The binder covers a patch of the ribonuclease P protein component where strands present a largely hydrophobic surface, bordered by a helix and several charged side chains.

Target sequence: MLPHRYSLAQEREFARVKKEGKTLQSESFGASFIYEGENIPSRFGFIVSNKISKLAVERNRIKRAMKEGVRGMLEKVDFGFLAVFFAKPTATKRTGEEITNEVKEVITKII

Starting minibinder, 88 residues: MSDAARLAFFRHIYEQMRETYGPEDQAAADMATDFLEAMIEMGLASPDLSRAQAEIVAEGYPPEQRESARRAAEEVIERYRRRLRERQ

In silico complex, binder last:
């Protein structure tokens, strides 16, 4: 059996993630994120499901557009964030520039 | 990030994806694979947590498929972690 003190610390961290984990919705994607602490490099994930499009070229276009939005904002989010962007079906009807700008807008809201 | 925090955020993301893409079934298993690949790349999936993480993924499947889905998810986690180590 784990020591009570050790288990309680894990429960507090778990509760913090539940309380502080957020998802913001945009037209082309959802973004789930949490702040990990200022001394940790940020990490970003990008998911474009086969349910969005069967065409690899289209999925890569969408993924690249989301990555470009993060890259353009790295000076503001290079530390502390853990975020995952997951595309919606509507992304297939948006230009790369529109998707990139949506990412930048979302990042502005989380900083 | 602690293991508990990794697991909580892993669950949070998966639940949001299920709300967005709808429930898993055999025809839609690609969503779980895409999710697991992303989690592995981000360091949110680990061998020490692989059973717990596979259980979270399996909850997205019909009851009769959950054991099979759990085992497949554990295999995906181990396979991709091995691949990532080989890229170093």
């Amino acid at each position: 059996m784990l020591p009570h003190r050790y288990s309680l610390a894990q429960e507090r961290e778990f509760a913090r993630v539940k309380k502080e984990g957020k998802t913001l919705q945009s037209e082309s994607f959802g973004a789930s994120f949490i702040y990990e602490g200022e001394n940790i490099p940020s990490r970003f994930g990008f998911i474009v499901s086969n349910k969005i499009s069967k065409l690899a070229v289209e999925r890569n276009r969408i993924k690249r557009a989301m990555k470009e939005g993060v890259r353009g904002m790295l000076e503001k989010v290079d530390f502390g964030f853990l975020a995952v962007f997951f595309a919606k079906p509507t992304a297939t009807k948006r230009t790369g520039e529109e998707i990139t700008n949506e990412v930048k807008e979302v990042i502005t809201k989380i900083i | 990030m602690s293991d508990a925090a990794r697991l909580a955020f892993f669950r949070h993301i998966y639940e949001q994806m299920r709300e967005t893409y709808g429930p898993e079934d055999q025809a839609a298993a690609d969503m779980a694979t895409d999710f697991l690949e992303a989690m592995i790349e981000m360091g949110l999936a680990s061998p020490d947590l692989s059973r717990a993480q596979a259980e979270i993924v399996a909850e997205g499947y019909p009851p009769e498929q959950r054991e099979s889905a759990r085992r497949a998810a554990e295999e995906v986690i181990e396979r991709y972690r091995r691949r990532l180590r080989e890229r170093q």

The target's strands offer Ile34, Ile47, Leu82, Val84 and Phe86, and its helix adds Phe14 and Val17. The binder meets them with its first two helices. All structures and binding effects here are computed, not measured. Each round mutates the parent, the best binder so far, and is compared with it; mutations carry forward only where stated.

## Round 1

Q: Binder Phe9, in helix 1, contacts target Ser32, Phe33, Ile34 and Leu82, and binder loop residue Leu44 also meets Leu82. What do F9Y and L44E do?

A: Predicted affinity is far lower, with no reliable placement of the binder. A hydroxyl or a charge may be costly beside this hydrophobic patch.

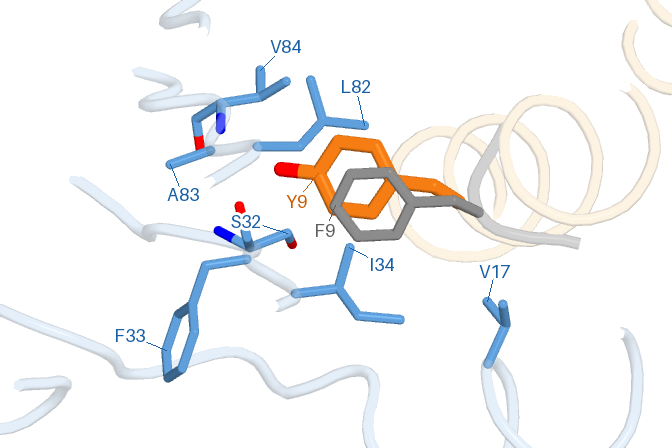
F9Y overlaid on the parent's pose, with the old side chain gray, the new one orange, and target residues including Ile34 and Leu82 blue. Dashes in these pictures mark polar contacts in a single prediction; the text counts only contacts that most of the models share.

## Round 2

Q: What if F9V alone replaces that same ring?

A: It is predicted to be neutral. Valine still reaches target Ile34 and Leu82, suggesting that the ring is dispensable.

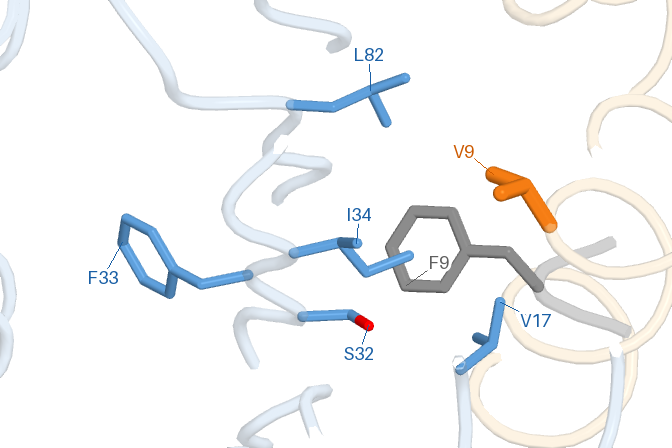
F9V with target Val17, Ile34 and Leu82.

## Round 3

Q: Binder Arg11, in helix 1, has no lasting target contact. How does R11E fare?

A: Computed binding goes up, making this the parent. Glu11 forms a salt bridge with target Lys18, so reversing the charge probably turns repulsion into attraction.

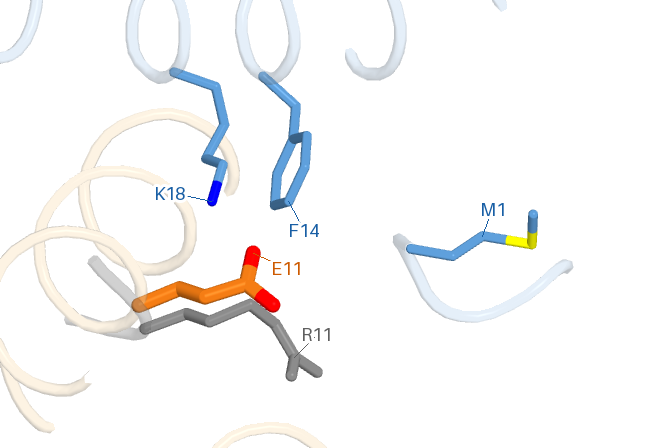
R11E with target Phe14 and Lys18.

## Round 4

Q: Binder Gln16, in helix 1, lies against target Thr23 and Phe86. What follows from Q16E?

A: The design ranks lower. Both contacts persist, but a carboxylate may pay more than an amide for shedding water there.

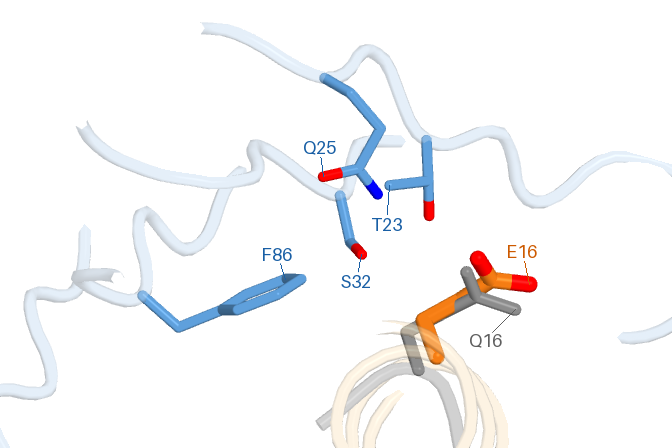
Q16E with target Thr23 and Phe86.

## Round 5

Q: Binder Phe35, in helix 2, grazes target Ile47, while binder Ser50, in helix 3, has no regular target partner. What do F35M and S50L do?

A: The pair is predicted to be beneficial and is kept. Neither position gains contacts, although binder Gly43 and Leu44 now engage target Arg43. Any benefit may be indirect, and neither mutation can be credited alone.

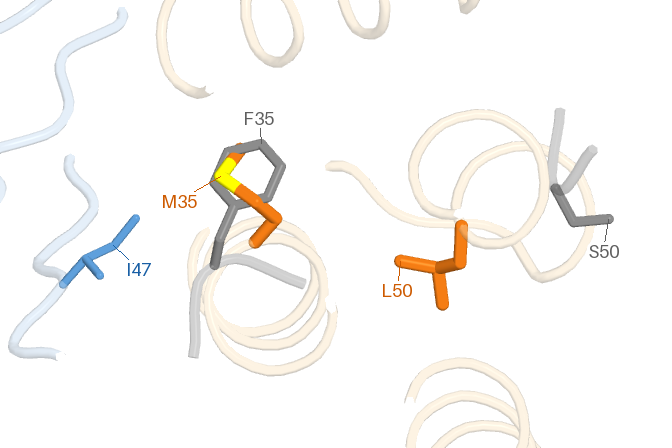
F35M and S50L with target Ile47.

## Round 6

Q: Binder Ala4, in helix 1, touches target Tyr6 and Gln10; the binder's loop Gly43 hydrogen-bonds through its backbone to target Arg43. What about A4N with G43I?

A: Computed binding goes down sharply, and no dependable complex emerges. The loop may need glycine's flexibility, or asparagine may crowd the target.

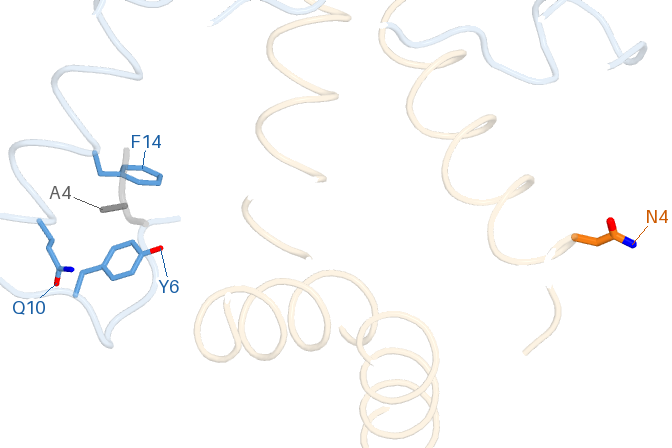
A4N overlaid on the parent's pose, with target Tyr6 and Gln10.

## Round 7

Q: Binder Phe9 spans the target strands around Ile34 and Leu82; binder Met17, in helix 1, touches target Ile47 and Phe86. How do F9L and M17L fare?

A: Predicted affinity is lower. Leu9 keeps only target Leu82, and Leu17 only target Phe86. Thinner packing at either site could be responsible.

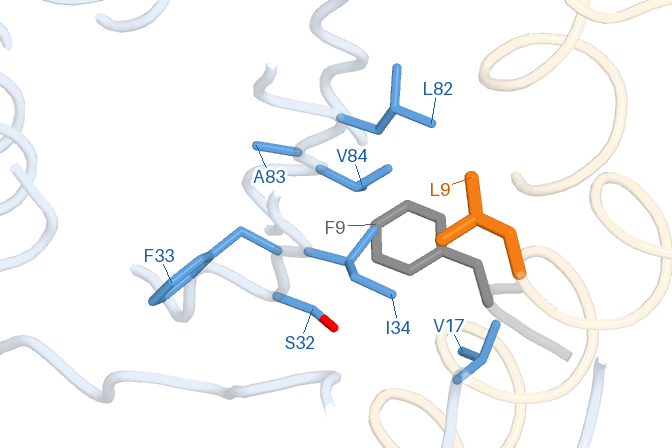
F9L with target Ile34, Leu82 and Val84.

## Round 8

Q: Binder Ile13, in helix 1, rests on target Val84. What does I13S do?

A: It is predicted to be severely damaging, leaving the binding mode unresolved. Small, polar serine probably cannot cover this hydrophobic spot.

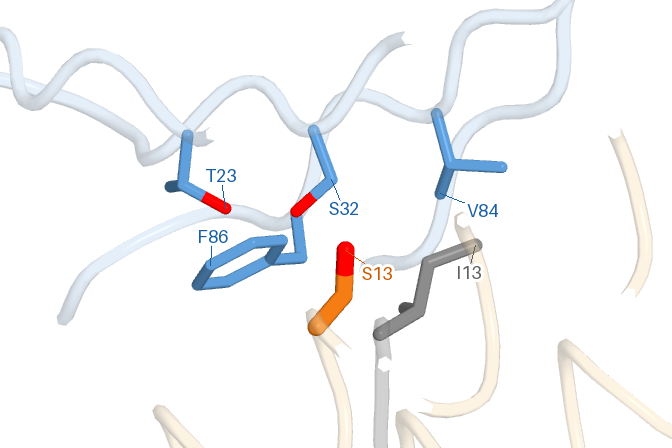
I13S overlaid on the parent's pose, with target Val84 and Phe86.

## Round 9

Q: Binder loop residue Ser2 hydrogen-bonds to target Glu13; binder Thr20, in helix 1, contacts target Phe86 and Lys88. What comes of S2A with T20W?

A: The variant ranks far lower. Tryptophan adds contact with target Ala87, but alanine loses the hydrogen bond. That loss, or tryptophan's bulk, may outweigh the gain.

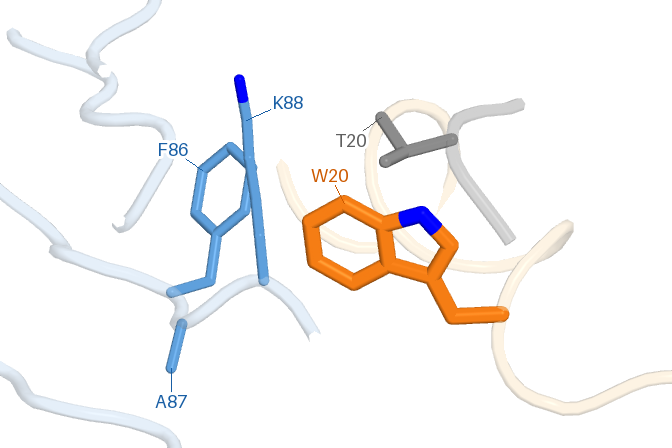
T20W with target Phe86, Ala87 and Lys88, the parent overlaid on the variant's pose.

## Round 10

Q: Binder Phe9 lies across the target strands, and binder Glu41, in helix 2, brushes target Phe46 and Lys63. What do F9I and E41D do?

A: Predicted affinity is higher, and both carry forward. The binder shifts: Ile9 meets target Val17, Ile34 and Glu36, while Asp41 makes no lasting contact. Binder helix 1 gains contacts with target Gln10 and Glu13. This new seating may explain the gain, though neither mutation is isolated.

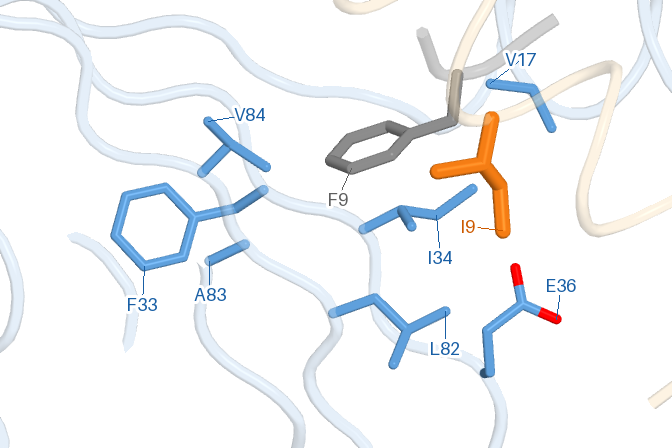
F9I with target Val17, Ile34 and Glu36.

## Round 11

Q: Binder Ala8, in helix 1, nestles against target Glu13, Phe14 and Val17; binder Asp34, in helix 2, touches target Ile47. What about A8E with D34E?

A: The pair is predicted to be strongly deleterious, and the binder finds no convincing position. Glutamate at position 8 may be crowded and repelled by target Glu13, though D34E could contribute.

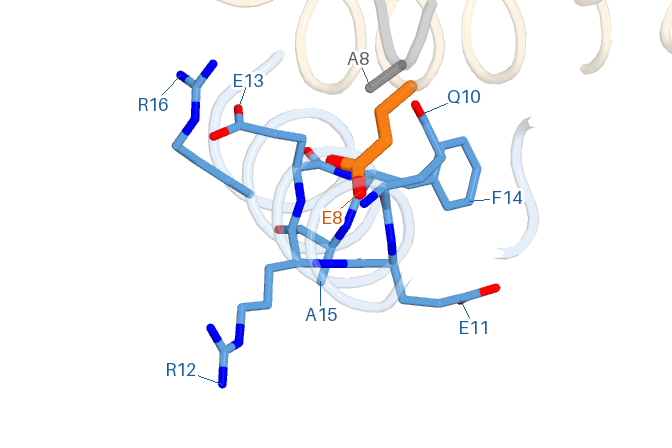
A8E overlaid on the parent's pose, with target Glu13 and Phe14.

## Round 12

Q: In helix 1, binder His12 and Ile13 touch target Val17 and Val84, respectively. How do H12F and I13V fare?

A: Computed binding goes down steeply, with no trustworthy pose. Losing histidine's polarity or shortening isoleucine could each disturb the fit.

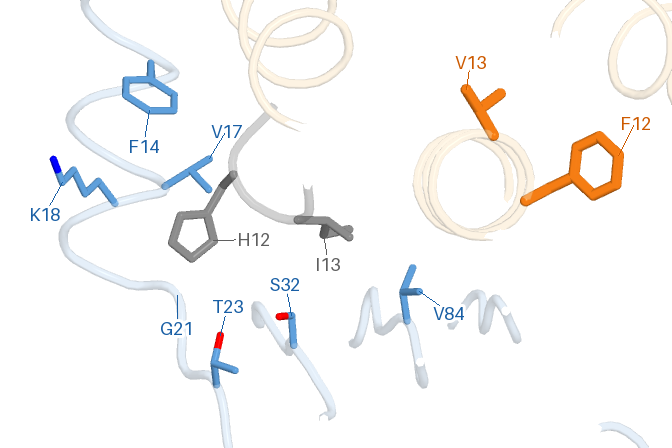
H12F and I13V overlaid on the parent's pose, with target Val17 and Val84.

## Round 13

Q: Binder Tyr21, in helix 1, contacts target Phe86 and hydrogen-bonds to target Ala87's backbone. What happens when Y21K accompanies D34E, beside target Ile47?

A: Predicted affinity is much lower, and the pose is uncertain. Losing tyrosine's ring and hydroxyl may matter, but D34E, shared with round 11, is also suspect.

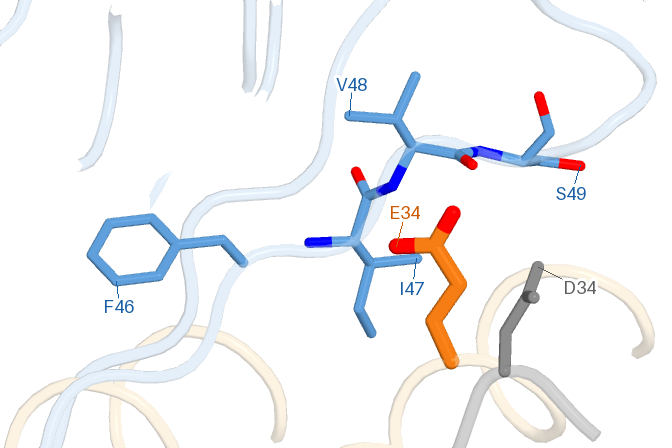
D34E overlaid on the parent's pose, with target Ile47 and Ser49.

## Round 14

Q: Binder Glu15, in helix 1, touches target Phe14; binder Met42, in helix 2, covers target Arg43, Phe44, Gly45 and Val84. What do E15D and M42E do?

A: The design ranks far lower. In a shifted pose, Glu42 leaves target Val84 and forms a salt bridge with target Lys63, while Asp15 only skims target Lys18. The bridge apparently cannot replace the lost packing.

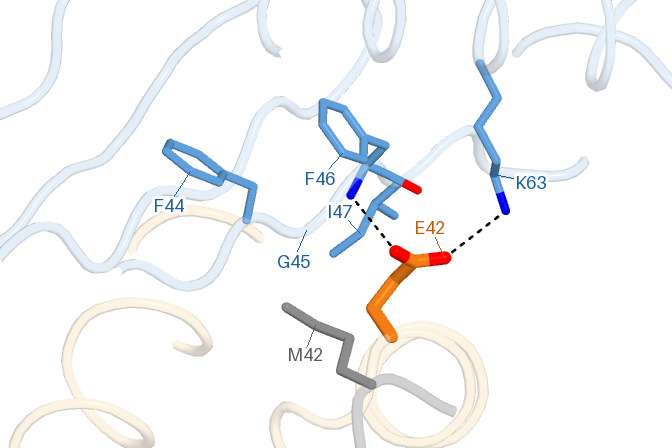
M42E with target Gly45, Phe46 and Lys63, the parent overlaid on the variant's pose.

## Round 15

Q: Binder His12 leans on target Val17. What does H12F do alone?

A: It is predicted to be highly damaging, with no credible complex, so it could account for round 12 by itself. Histidine's smaller size or polarity seems important.

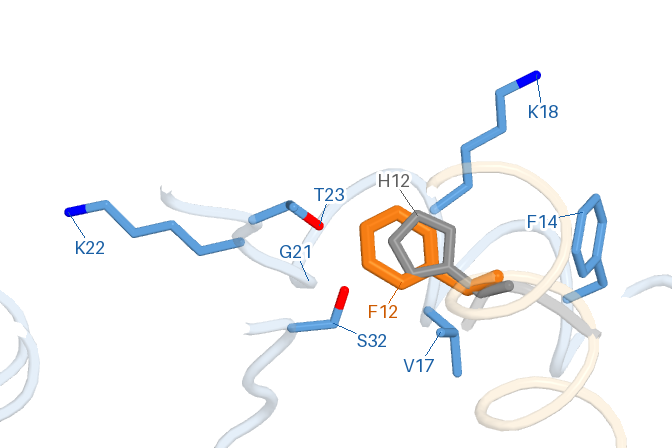
H12F overlaid on the parent's pose, with target Val17 and Thr23.

## Round 16

Q: In helix 1, binder Phe10 grazes target Val84, and binder Glu15 contacts target Phe14. What follows from F10Y with E15I?

A: Computed binding goes down markedly. Neither new side chain holds a target contact. The lost packing may matter, or tyrosine's hydroxyl may disturb the binder's own fold.

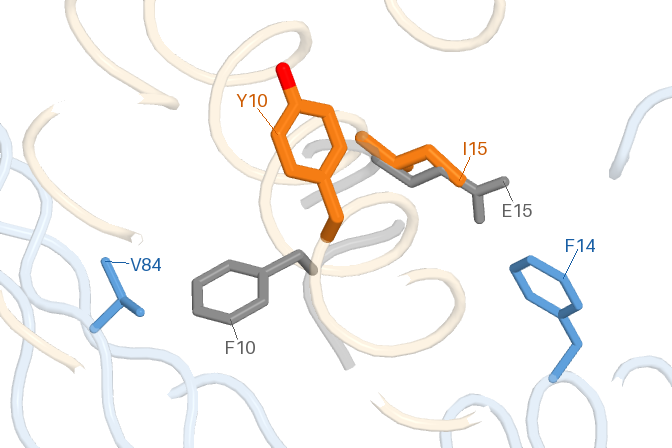
E15I and F10Y with target Phe14 and Val84.

## Round 17

Q: Binder Met42 sits over target Gly45 and Val84, its backbone hydrogen-bonded to target Arg43. How does M42Q fare?

A: Predicted affinity is far lower, and the binder cannot be placed reliably. Glutamine is similar in size but polar, suggesting, in line with round 14, that this site needs a hydrophobic side chain.

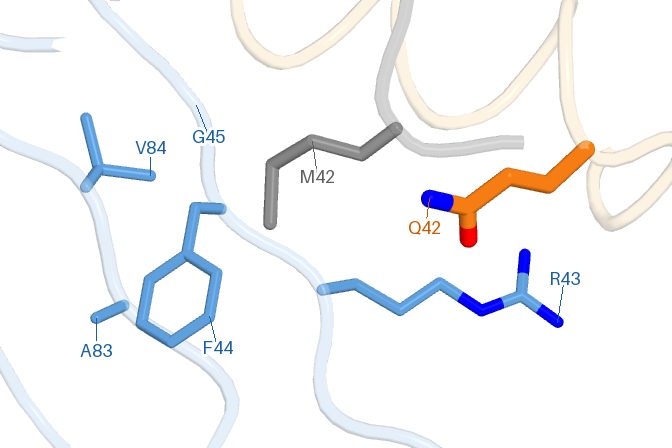
M42Q overlaid on the parent's pose, with target Arg43, Gly45 and Val84.

## Round 18

Q: Binder Ala4 contacts target Ala9 and Gln10, and binder Glu11 now lies against target Phe14. What do A4Y and E11M do?

A: They are predicted to be strongly deleterious. The pose shifts, with Tyr4 against target Gln10, Glu13 and Phe14, and Met11 disengaged. Tyrosine may displace the helix, or the negative charge may be missed.

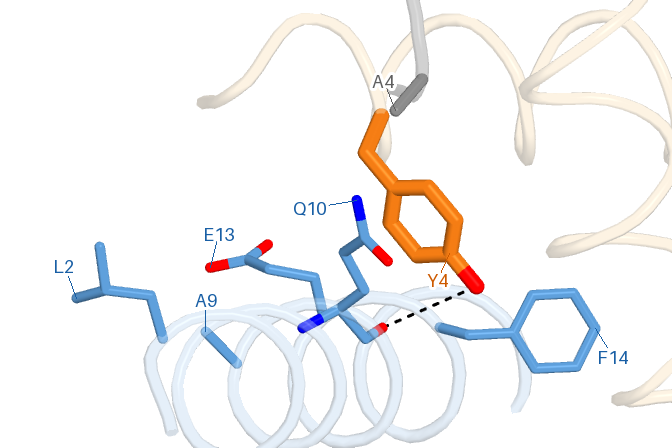
A4Y with target Gln10, Glu13 and Phe14.

## Round 19

Q: Binder Ile13 touches target Val84; binder Thr20 contacts target Phe86 and hydrogen-bonds to target Gln25. What about I13T with T20V?

A: The variant ranks far lower and docks differently. Thr13 keeps target Val84 and hydrogen-bonds to target Ser32, while Val20 meets target Phe86 and Lys88 but loses the Gln25 bond. That loss may be costly, as may polarity at position 13, echoing round 8.

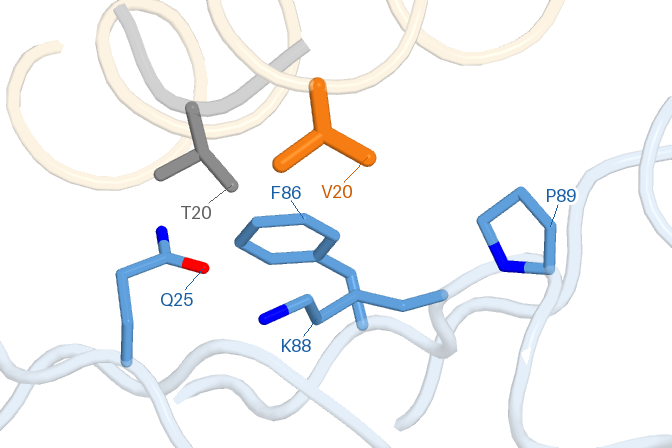
T20V with target Gln25, Phe86 and Lys88.

## What the predictions favor

The best design comes from round 10. It carries F9I, R11E, F35M, E41D and S50L, ranks far higher than the start, and has a confidently predicted interface.

Final sequence: MSDAARLAIFEHIYEQMRETYGPEDQAAADMATDMLEAMIDMGLASPDLLRAQAEIVAEGYPPEQRESARRAAEEVIERYRRRLRERQ

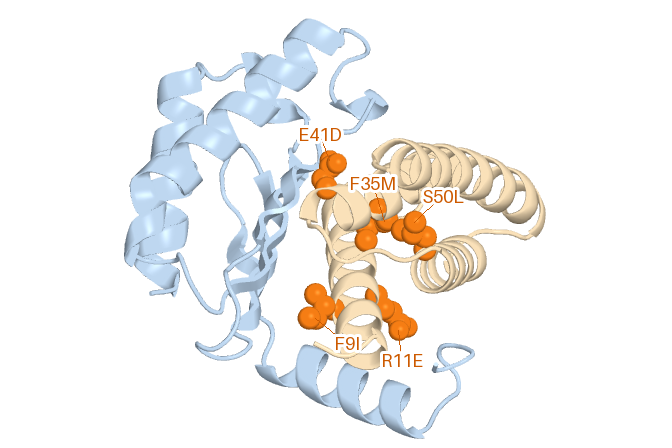
The final complex, with the target pale blue, the binder pale orange and side chains that differ from the start as orange spheres.

The predictions favor hydrophobic cover for the target strands: binder Ile13 and Met42 on target Val84 and, less directly tested, binder Met17 on target Ile47 and Phe86. Binder position 9 accepts a branched aliphatic side chain in place of a ring.

Around this core, single mutations favor binder His12 over phenylalanine, neutral Gln16 over glutamate, and Glu11 over arginine, although its salt bridge is absent from the final pose. Paired mutations suggest, less firmly, keeping binder Ala4, Ala8 and Gly43 small and preserving the hydrogen bonds of binder Thr20 and Tyr21.

The predictions disfavor polar replacements in the hydrophobic core and added bulk against the target helix, even when these bring new contacts.